# Designing a minibinder against a bacterial ABM domain-containing protein

The target, an ABM domain-containing protein from bacteria: MLERVRRSEMLSLIVSVQVKPEKRKRFLEVIADNAARSVRDEPGCLRFDVVEHAEEPNHFFFYELYRDAEAFAEHKAAPHFADWRVGADECLVPGSQVNTFAEVLVSESDATAHA

The starting design, a 94-residue minibinder: MPVYRFRLPNPEDRDYRRRVFRSLAALRRELGRYGVSVEIVDRGDIIELIVRNATPGYARVVRTFADFLPADPGVSERDALAFLRFLIRLVRRQ

Backbone model:
């Protein structure tokens, strides 16, 4: 019956982190694992992108997209989130993580879904 | 009158309990701005939230927040409050 996607229930999370320079390699392993397992193992995790600031080394952003707020709560309960938390405590500059919750206004299909 | 219950993963950790109750106080305060009453009942390992005067949307905010807190015992009060305010904004935009 409803023709529109329920974007009004979706949750976007934009994360900004700074990584200790000596922990960069370890951080990339840890966040890659969290991102891959989130998309693979969580039906409600629709996207998890990791990018680096173009001019500031070791300054990263994550764009995470969840079906709804309950899916985000389930993400926090996942074993790969616990693994991420351990790695983040090791690798991040203390206090540098900033989480920004956002409503989805536009979300287009991404060519990376199928090669 | 919805009643939501959740189990504390670390019920004997006093610092964890303090952070949880500060987040629950924020829940009560934020929803109180919209006429919603949240009574917090400490049963030891179990916390009960008794909700009054809530539309279904605000009751869902309480349920979702009650699921969120025990799932991430390390969550900061700042991030918990940010999530709570986002949940409330979703309800108010409907």
């Amino acid at each position: 019956m409803l023709e529109r996607v329920r974007r009004s229930e979706m949750l976007s999370l934009i994360v900004s982190v700074q990584v200790k320079p000596e922990k960069r390699k370890r951080f990339l392993e840890v966040i890659a694992d969290n991102a891959a397992r989130s998309v693979r193992d969580e039906p409600g995790c629709l996207r998890f992108d990791v990018v680096e600031h173009a001019e500031e080394p070791n300054h990263f952003f994550f764009y995470e997209l969840y079906r709804d707020a309950e899916a985000f709560a389930e993400h926090k309960a996942a074993p790969h989130f616990a693994d991420w938390r351990v790695g983040a405590d090791e690798c991040l500059v203390p206090g540098s993580q900033v989480n920004t919750f956002a409503e989805v206004l536009v979300s287009e299909s991404d060519a990376t879904a199928h090669a | 009158m919805p009643v939501y219950r959740f189990r504390l993963p670390n019920p004997e950790d006093r610092d964890y309990r303090r952070r949880v109750f500060r987040s629950l106080a924020a829940l009560r305060r934020e929803l109180g701005r919209y006429g919603v009453s949240v009574e917090i009942v400490d049963r030891g390992d179990i916390i009960e939230l008794i909700v009054r005067n809530a539309t279904p949307g605000y009751a869902r905010v309480v349920r979702t927040f009650a699921d969120f807190l025990p799932a991430d015992p390390g969550v900061s009060e700042r991030d918990a409050l940010a999530f709570l305010r986002f949940l409330i904004r979703l309800v108010r935009r409907q």

The site on the target combines strand residues, including L11, N99 and F101, with a helical surface bearing A69, E70, F72 and K76. Loop residues M10, Q97 and E103 also belong to it. The binder meets this site with its second and third helices and the loop between them.

All structures and binding effects here are computed, not measured, and may be mistaken. Each mutant is compared with the working design, the best version so far.

## Helix 3 and the preceding loop

What follows from L to Q at position 90, where the binder's leucine in helix 3 only grazes target S8?

Predicted affinity rises, and Q90 enters the working design. Glutamine hydrogen-bonds to the backbone of target S8, E9 and M10, so its amide probably satisfies polar groups that leucine cannot. Elsewhere, binder T64 settles against target E70, and binder D79 gains a hydrogen bond to target N99.

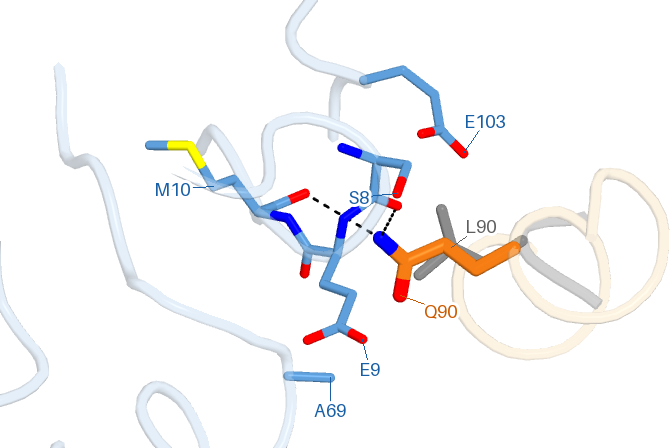
L to Q at position 90, with the old side chain gray, the new one orange, and target residues including S8, E9 and M10 blue. Each close-up shows one of several predicted models, with close polar atoms joined by dashes; the discussion ignores those that don't recur across predictions.

Binder F86, in helix 3, rests against target L11, F101, A102 and E103. What does F to Q at position 86 do?

Computed binding goes down sharply, so F86 stays. The mutant cannot be placed reliably on the target. A polar amide is probably a poor substitute for a ring on this largely nonpolar patch.

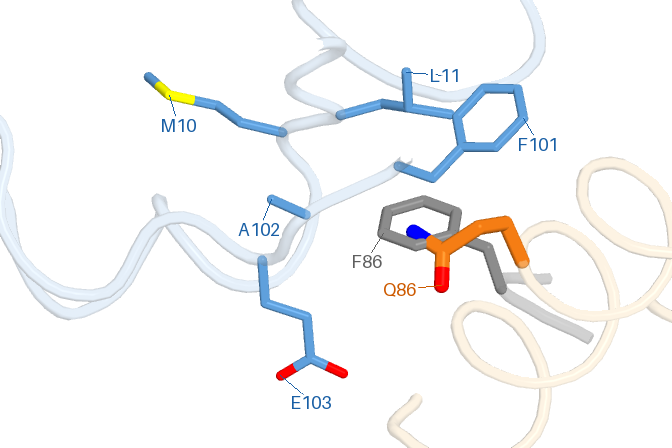
F to Q at position 86, beside target L11, F101, A102 and E103.

How does F to W at position 86 fare, putting a larger ring against that same patch?

Predicted affinity is lower, and the edit is dropped. Tryptophan touches target M10, L11, A69 and F101 and hydrogen-bonds to the A102 backbone. However, binder T64 no longer lies against target E70, and the bonds from binder D79 and Q90 to target N99 and S8, respectively, disappear. The extra bulk may shift the binder.

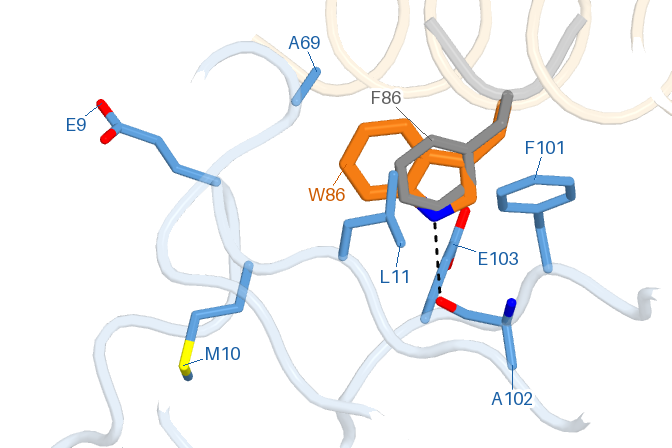
F to W at position 86, among target M10, L11, A69, F101 and A102.

Binder S76 sits in the loop without a lasting target contact. Does S to R at position 76 matter?

Computed binding goes up, and R76 is carried forward. Arginine hydrogen-bonds to the backbone of target Q97, plausibly spanning a gap too wide for serine.

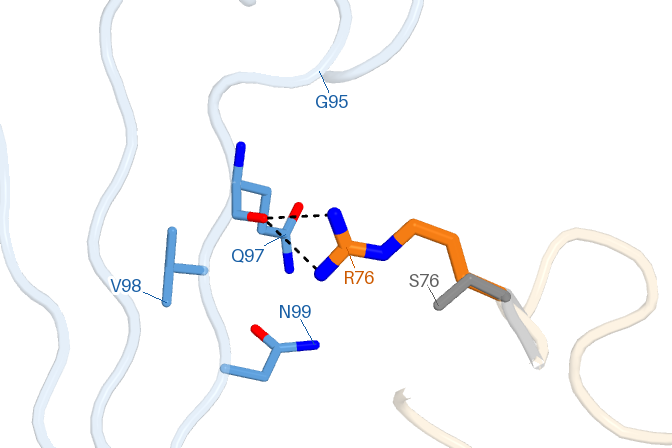
S to R at position 76, near target Q97, V98 and N99.

## Around target F72, F101 and E103

In helix 2, binder F68 lies against target F72 and K76. What is the effect of F to G at position 68?

Predicted affinity falls, so F68 remains. Glycine only brushes target A73 and K76. Binder A71 and D72 lose their close fit against target K76, and binder R76 loses its bond to target Q97. Both the missing ring and a more flexible helix could contribute.

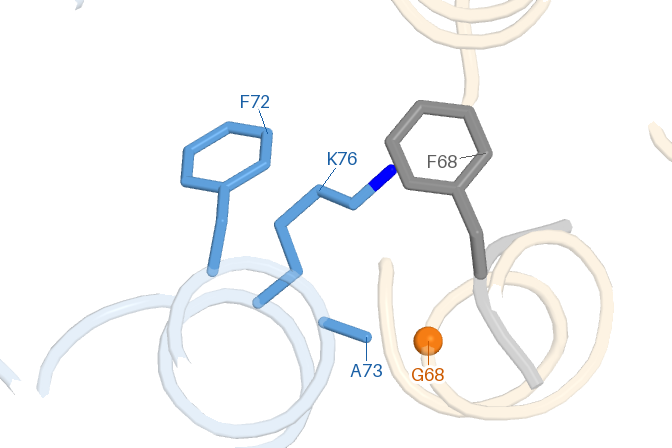
F to G at position 68, facing target F72, A73 and K76.

Binder F83, in helix 3, nestles among target L11, A69, F72 and F101. What happens with F to I at position 83?

Predicted affinity is much lower, and the working design keeps F83. No dependable bound arrangement emerges. Isoleucine is also hydrophobic, which suggests that this pocket needs the size or flat shape of the ring.

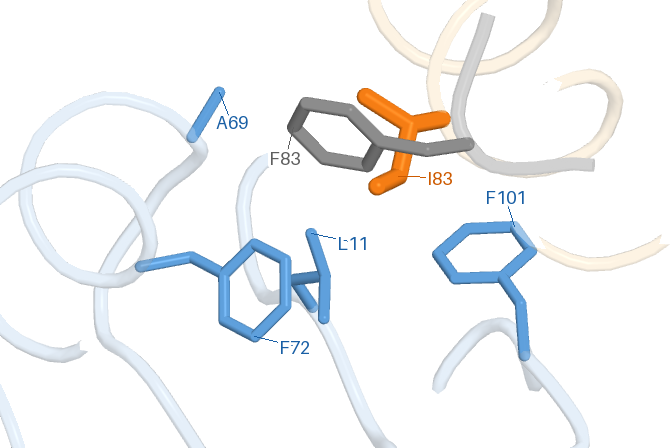
F to I at position 83, amid target L11, A69, F72 and F101.

What comes of F to Y at position 68, which adds a hydroxyl to the ring touching target F72 and K76?

Computed binding goes down steeply, and the edit is set aside. Tyrosine keeps both neighbors, but binder R76 and D79 lose their bonds to target Q97 and N99, and binder F86 parts from target A102. The local contacts do not explain so large a loss.

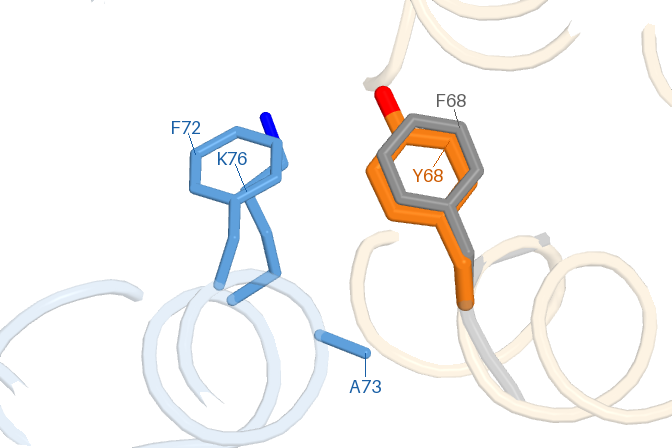
F to Y at position 68, beside target F72, A73 and K76.

How does the binder respond to F to L at position 86, where the ring covers target L11, F101, A102 and E103?

Predicted affinity falls a long way, leaving F86 in place. Leucine reaches the same target residues except A102. Binder Q90 also loses its bond to target S8, and binder R93 fits less closely against target E103. A broad aromatic face may be needed to seat this part of helix 3.

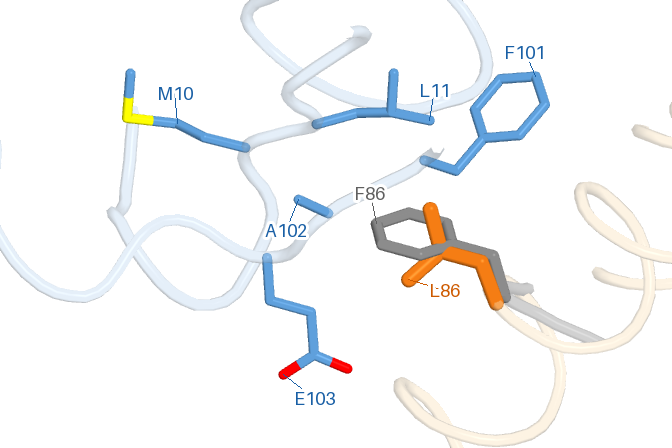
F to L at position 86, with target L11, F101, A102 and E103.

The methyl group of binder A82, in helix 3, meets target F101. What does A to S at position 82 bring?

The mutant has far lower predicted affinity, so A82 stays. Serine hardly reaches target F101. Binder T64 and D79 lose hydrogen bonds to target E70 and N99, and binder A71 leaves target A77. A hydroxyl is probably costly to bury against the aromatic ring.

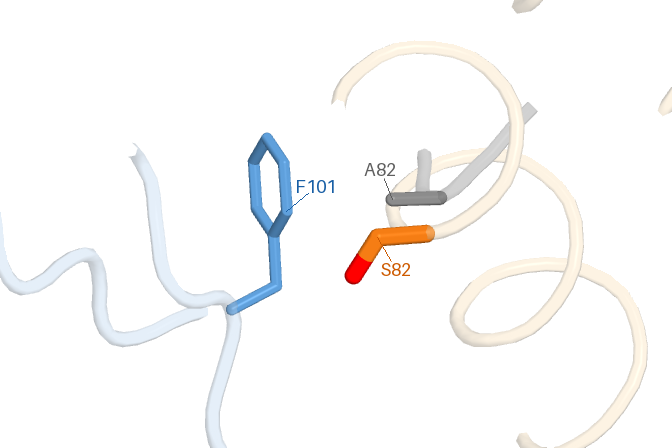
A to S at position 82, next to target F101.

Binder Q90 bonds to the backbone of target S8, E9 and M10. What about Q to R at position 90?

Computed binding goes down greatly, and Q90 is retained. Arginine keeps the bonds to target E9 and M10, leans on E9 and forms a salt bridge with E103. The bond to target S8 is gone, as is that between binder D79 and target N99. A compact amide seems to fit this backbone better than a long, charged side chain.

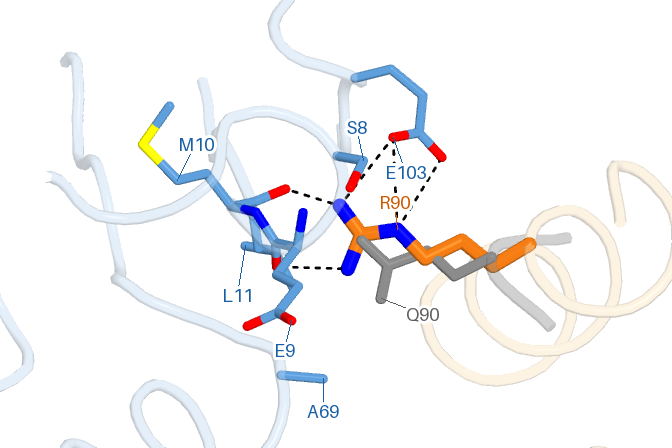
Q to R at position 90, near target S8, E9, M10 and E103.

What results from F to W at position 83, enlarging the ring held by target L11, A69, F72 and F101?

Predicted affinity falls sharply, and F83 stays. The model gives no trustworthy placement of this mutant. Together with the isoleucine result, this suggests a pocket closely matched to phenylalanine.

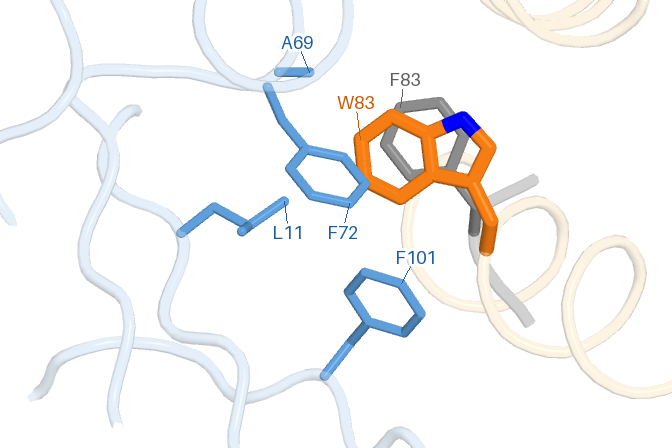
F to W at position 83, among target L11, A69, F72 and F101.

## The acidic edges

Binder D67, in helix 2, has no consistent partner on the target. How does D to L at position 67 turn out?

Predicted affinity is higher, and L67 joins the working design. Leucine lies against target E70, although that glutamate loses its salt bridge with binder R60 and its hydrogen bond with binder T64. Added nonpolar contact and the removal of a negative charge near the glutamate probably outweigh those losses.

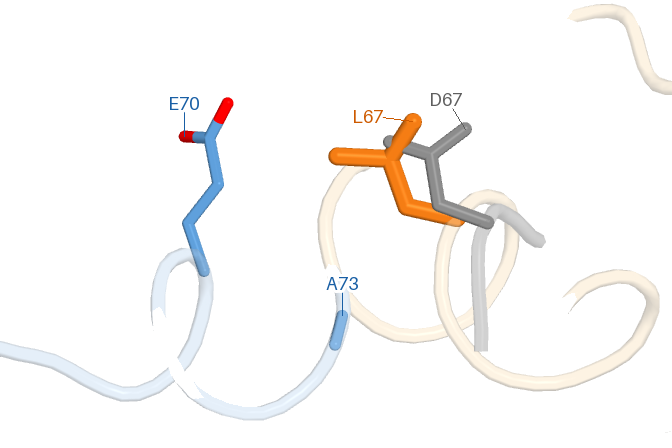
D to L at position 67, opposite target E70 and A73.

Binder R93, in helix 3, lies along target E103 and forms a salt bridge with it. What does R to D at position 93 change?

Computed binding goes down, so R93 is kept. Aspartate puts a negative charge near target E103, likely turning attraction into repulsion. A new hydrogen bond from binder Q94 to the backbone of target S8 apparently does not compensate.

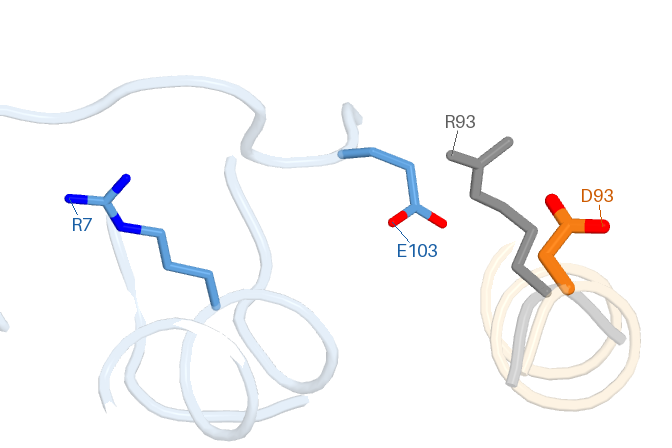
R to D at position 93, with target R7 and E103.

With binder L67 resting on target E70, what is the effect of L to R at position 67?

Predicted affinity is lower, and leucine stays. Arginine makes salt bridges with target E70 and E74, and binder T64 regains its bond to target E70, so the contacts alone do not explain the decline. These charge pairs may gain little over interacting with water.

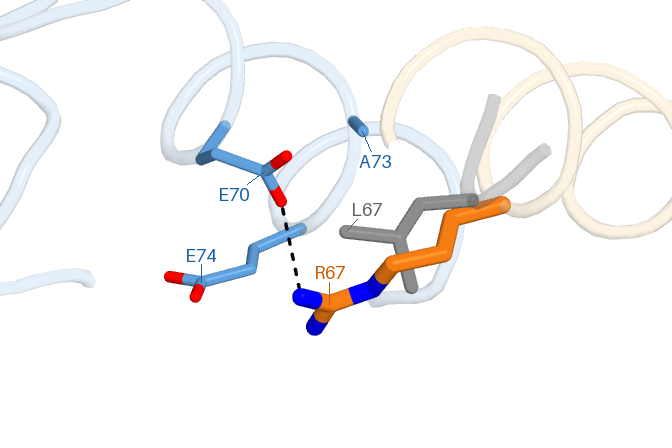
L to R at position 67, facing target E70, A73 and E74.

## The target's helical face and neighboring strands

Binder F68 still touches target F72 and K76. How does F to M at position 68 compare?

Computed binding goes down by a wide margin, and the edit is discarded. Methionine contacts target K76 but not F72. Losing the aromatic pairing may matter, though it cannot explain why glycine cost less in an earlier working design.

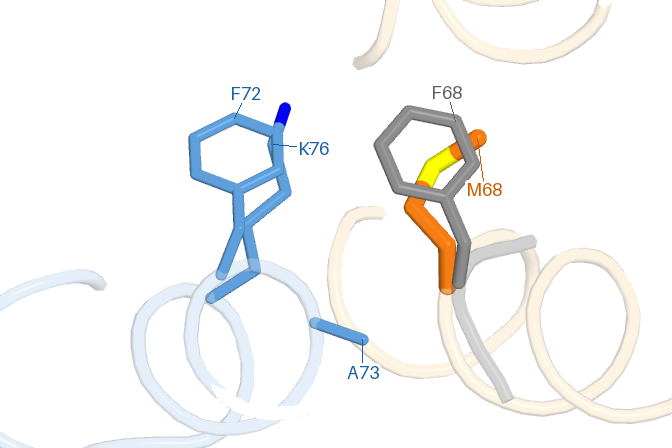
F to M at position 68, near target F72, A73 and K76.

Now that the binder carries L67, what does F to Y at position 68 do where the ring meets target F72 and K76?

Predicted affinity is about the same, and F68 remains. Tyrosine holds both contacts, this time with no losses elsewhere. Only position 67 differs from the earlier tyrosine mutant, so tolerance of the hydroxyl appears to depend on that neighbor.

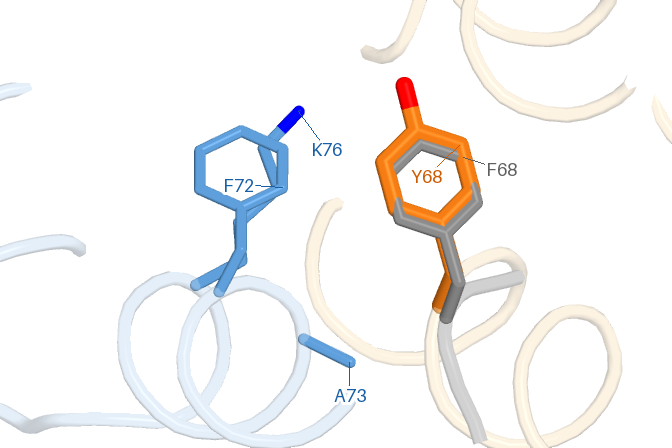
F to Y at position 68, alongside target F72, A73 and K76.

Binder L87, in helix 3, just skims target A69. What follows from L to M at position 87?

Predicted affinity rises, and M87 becomes part of the working design. Methionine makes fuller contact with target A69, probably because its unbranched, flexible chain reaches farther.

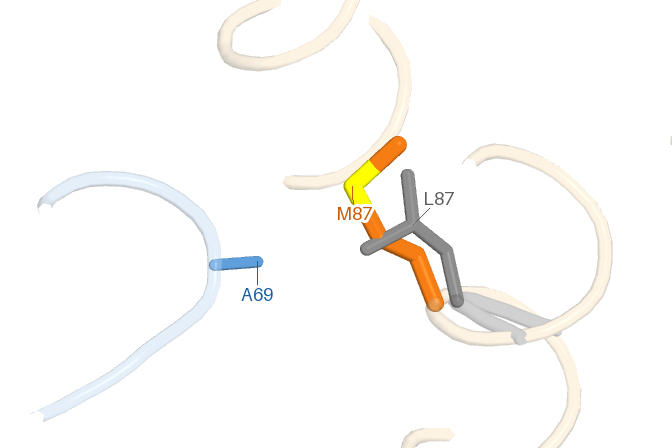
L to M at position 87, beside target A69.

What happens with F to Y at position 86, on the patch formed by target L11, F101, A102 and E103?

Computed binding goes down, so F86 is retained. Tyrosine preserves those contacts and adds hydrogen bonds to the backbone of target M10 and A102, while binder Q90 loses its bond to target E9. The hydroxyl may disturb the glutamine, or cost more to bury than its bonds repay.

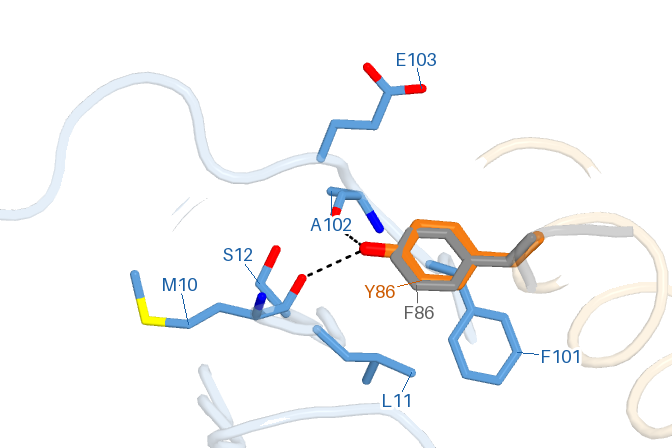
F to Y at position 86, among target M10, L11, F101, A102 and E103.

How does L to P at position 67 fare, replacing the leucine that leans on target E70?

Predicted affinity is far lower, and L67 stays. Proline makes no stable target contact. Binder R63 loses its salt bridge with target E70, and binder A71 separates from target K76. Lacking a backbone NH, proline probably distorts helix 2.

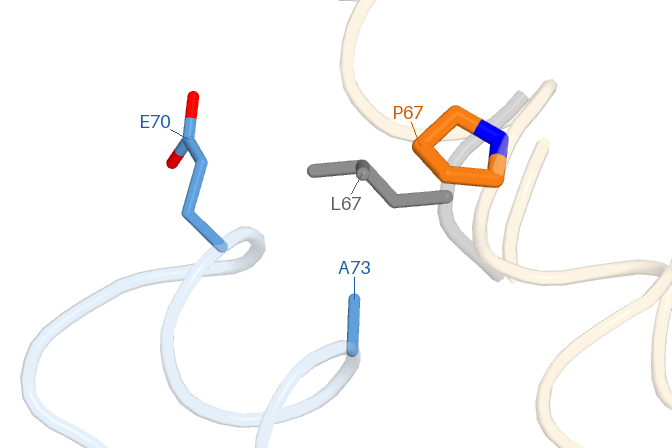
L to P at position 67, near target E70 and A73.

## The whole interface

The best design overall combines L to Q at position 90, S to R at position 76, D to L at position 67 and L to M at position 87. Its predicted affinity is much higher than that of the starting design, and its interface is modelled with confidence.

Its sequence: MPVYRFRLPNPEDRDYRRRVFRSLAALRRELGRYGVSVEIVDRGDIIELIVRNATPGYARVVRTFALFLPADPGVRERDALAFLRFMIRQVRRQ

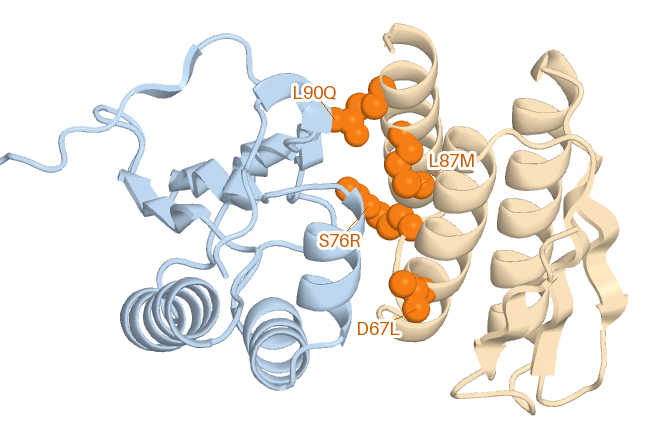
The final complex, with the target pale blue, the binder pale orange and side chains that differ from the start as orange spheres.

The predictions favor a nonpolar center with phenylalanine at binder positions 83 and 86, against target L11 and F101, and at position 68, against target F72 and K76. Tyrosine matches phenylalanine at 68 only in the design carrying L67. Alanine at 82 and methionine at 87 complete this surface, meeting target F101 and A69 respectively.

Around that center, they favor binder Q90 and R76 for hydrogen bonds to the target backbone, binder R93 for a positive charge opposite target E103, and binder L67 over either charge tried beside target E70.

The predictions argue against resizing the central rings, adding polar groups at binder positions 82 or 86, placing arginine at 90 or an acid at 93, and putting proline at 67 or glycine at 68. Extra hydrogen bonds or salt bridges do not by themselves raise predicted affinity: they seem to help when the existing fit is preserved.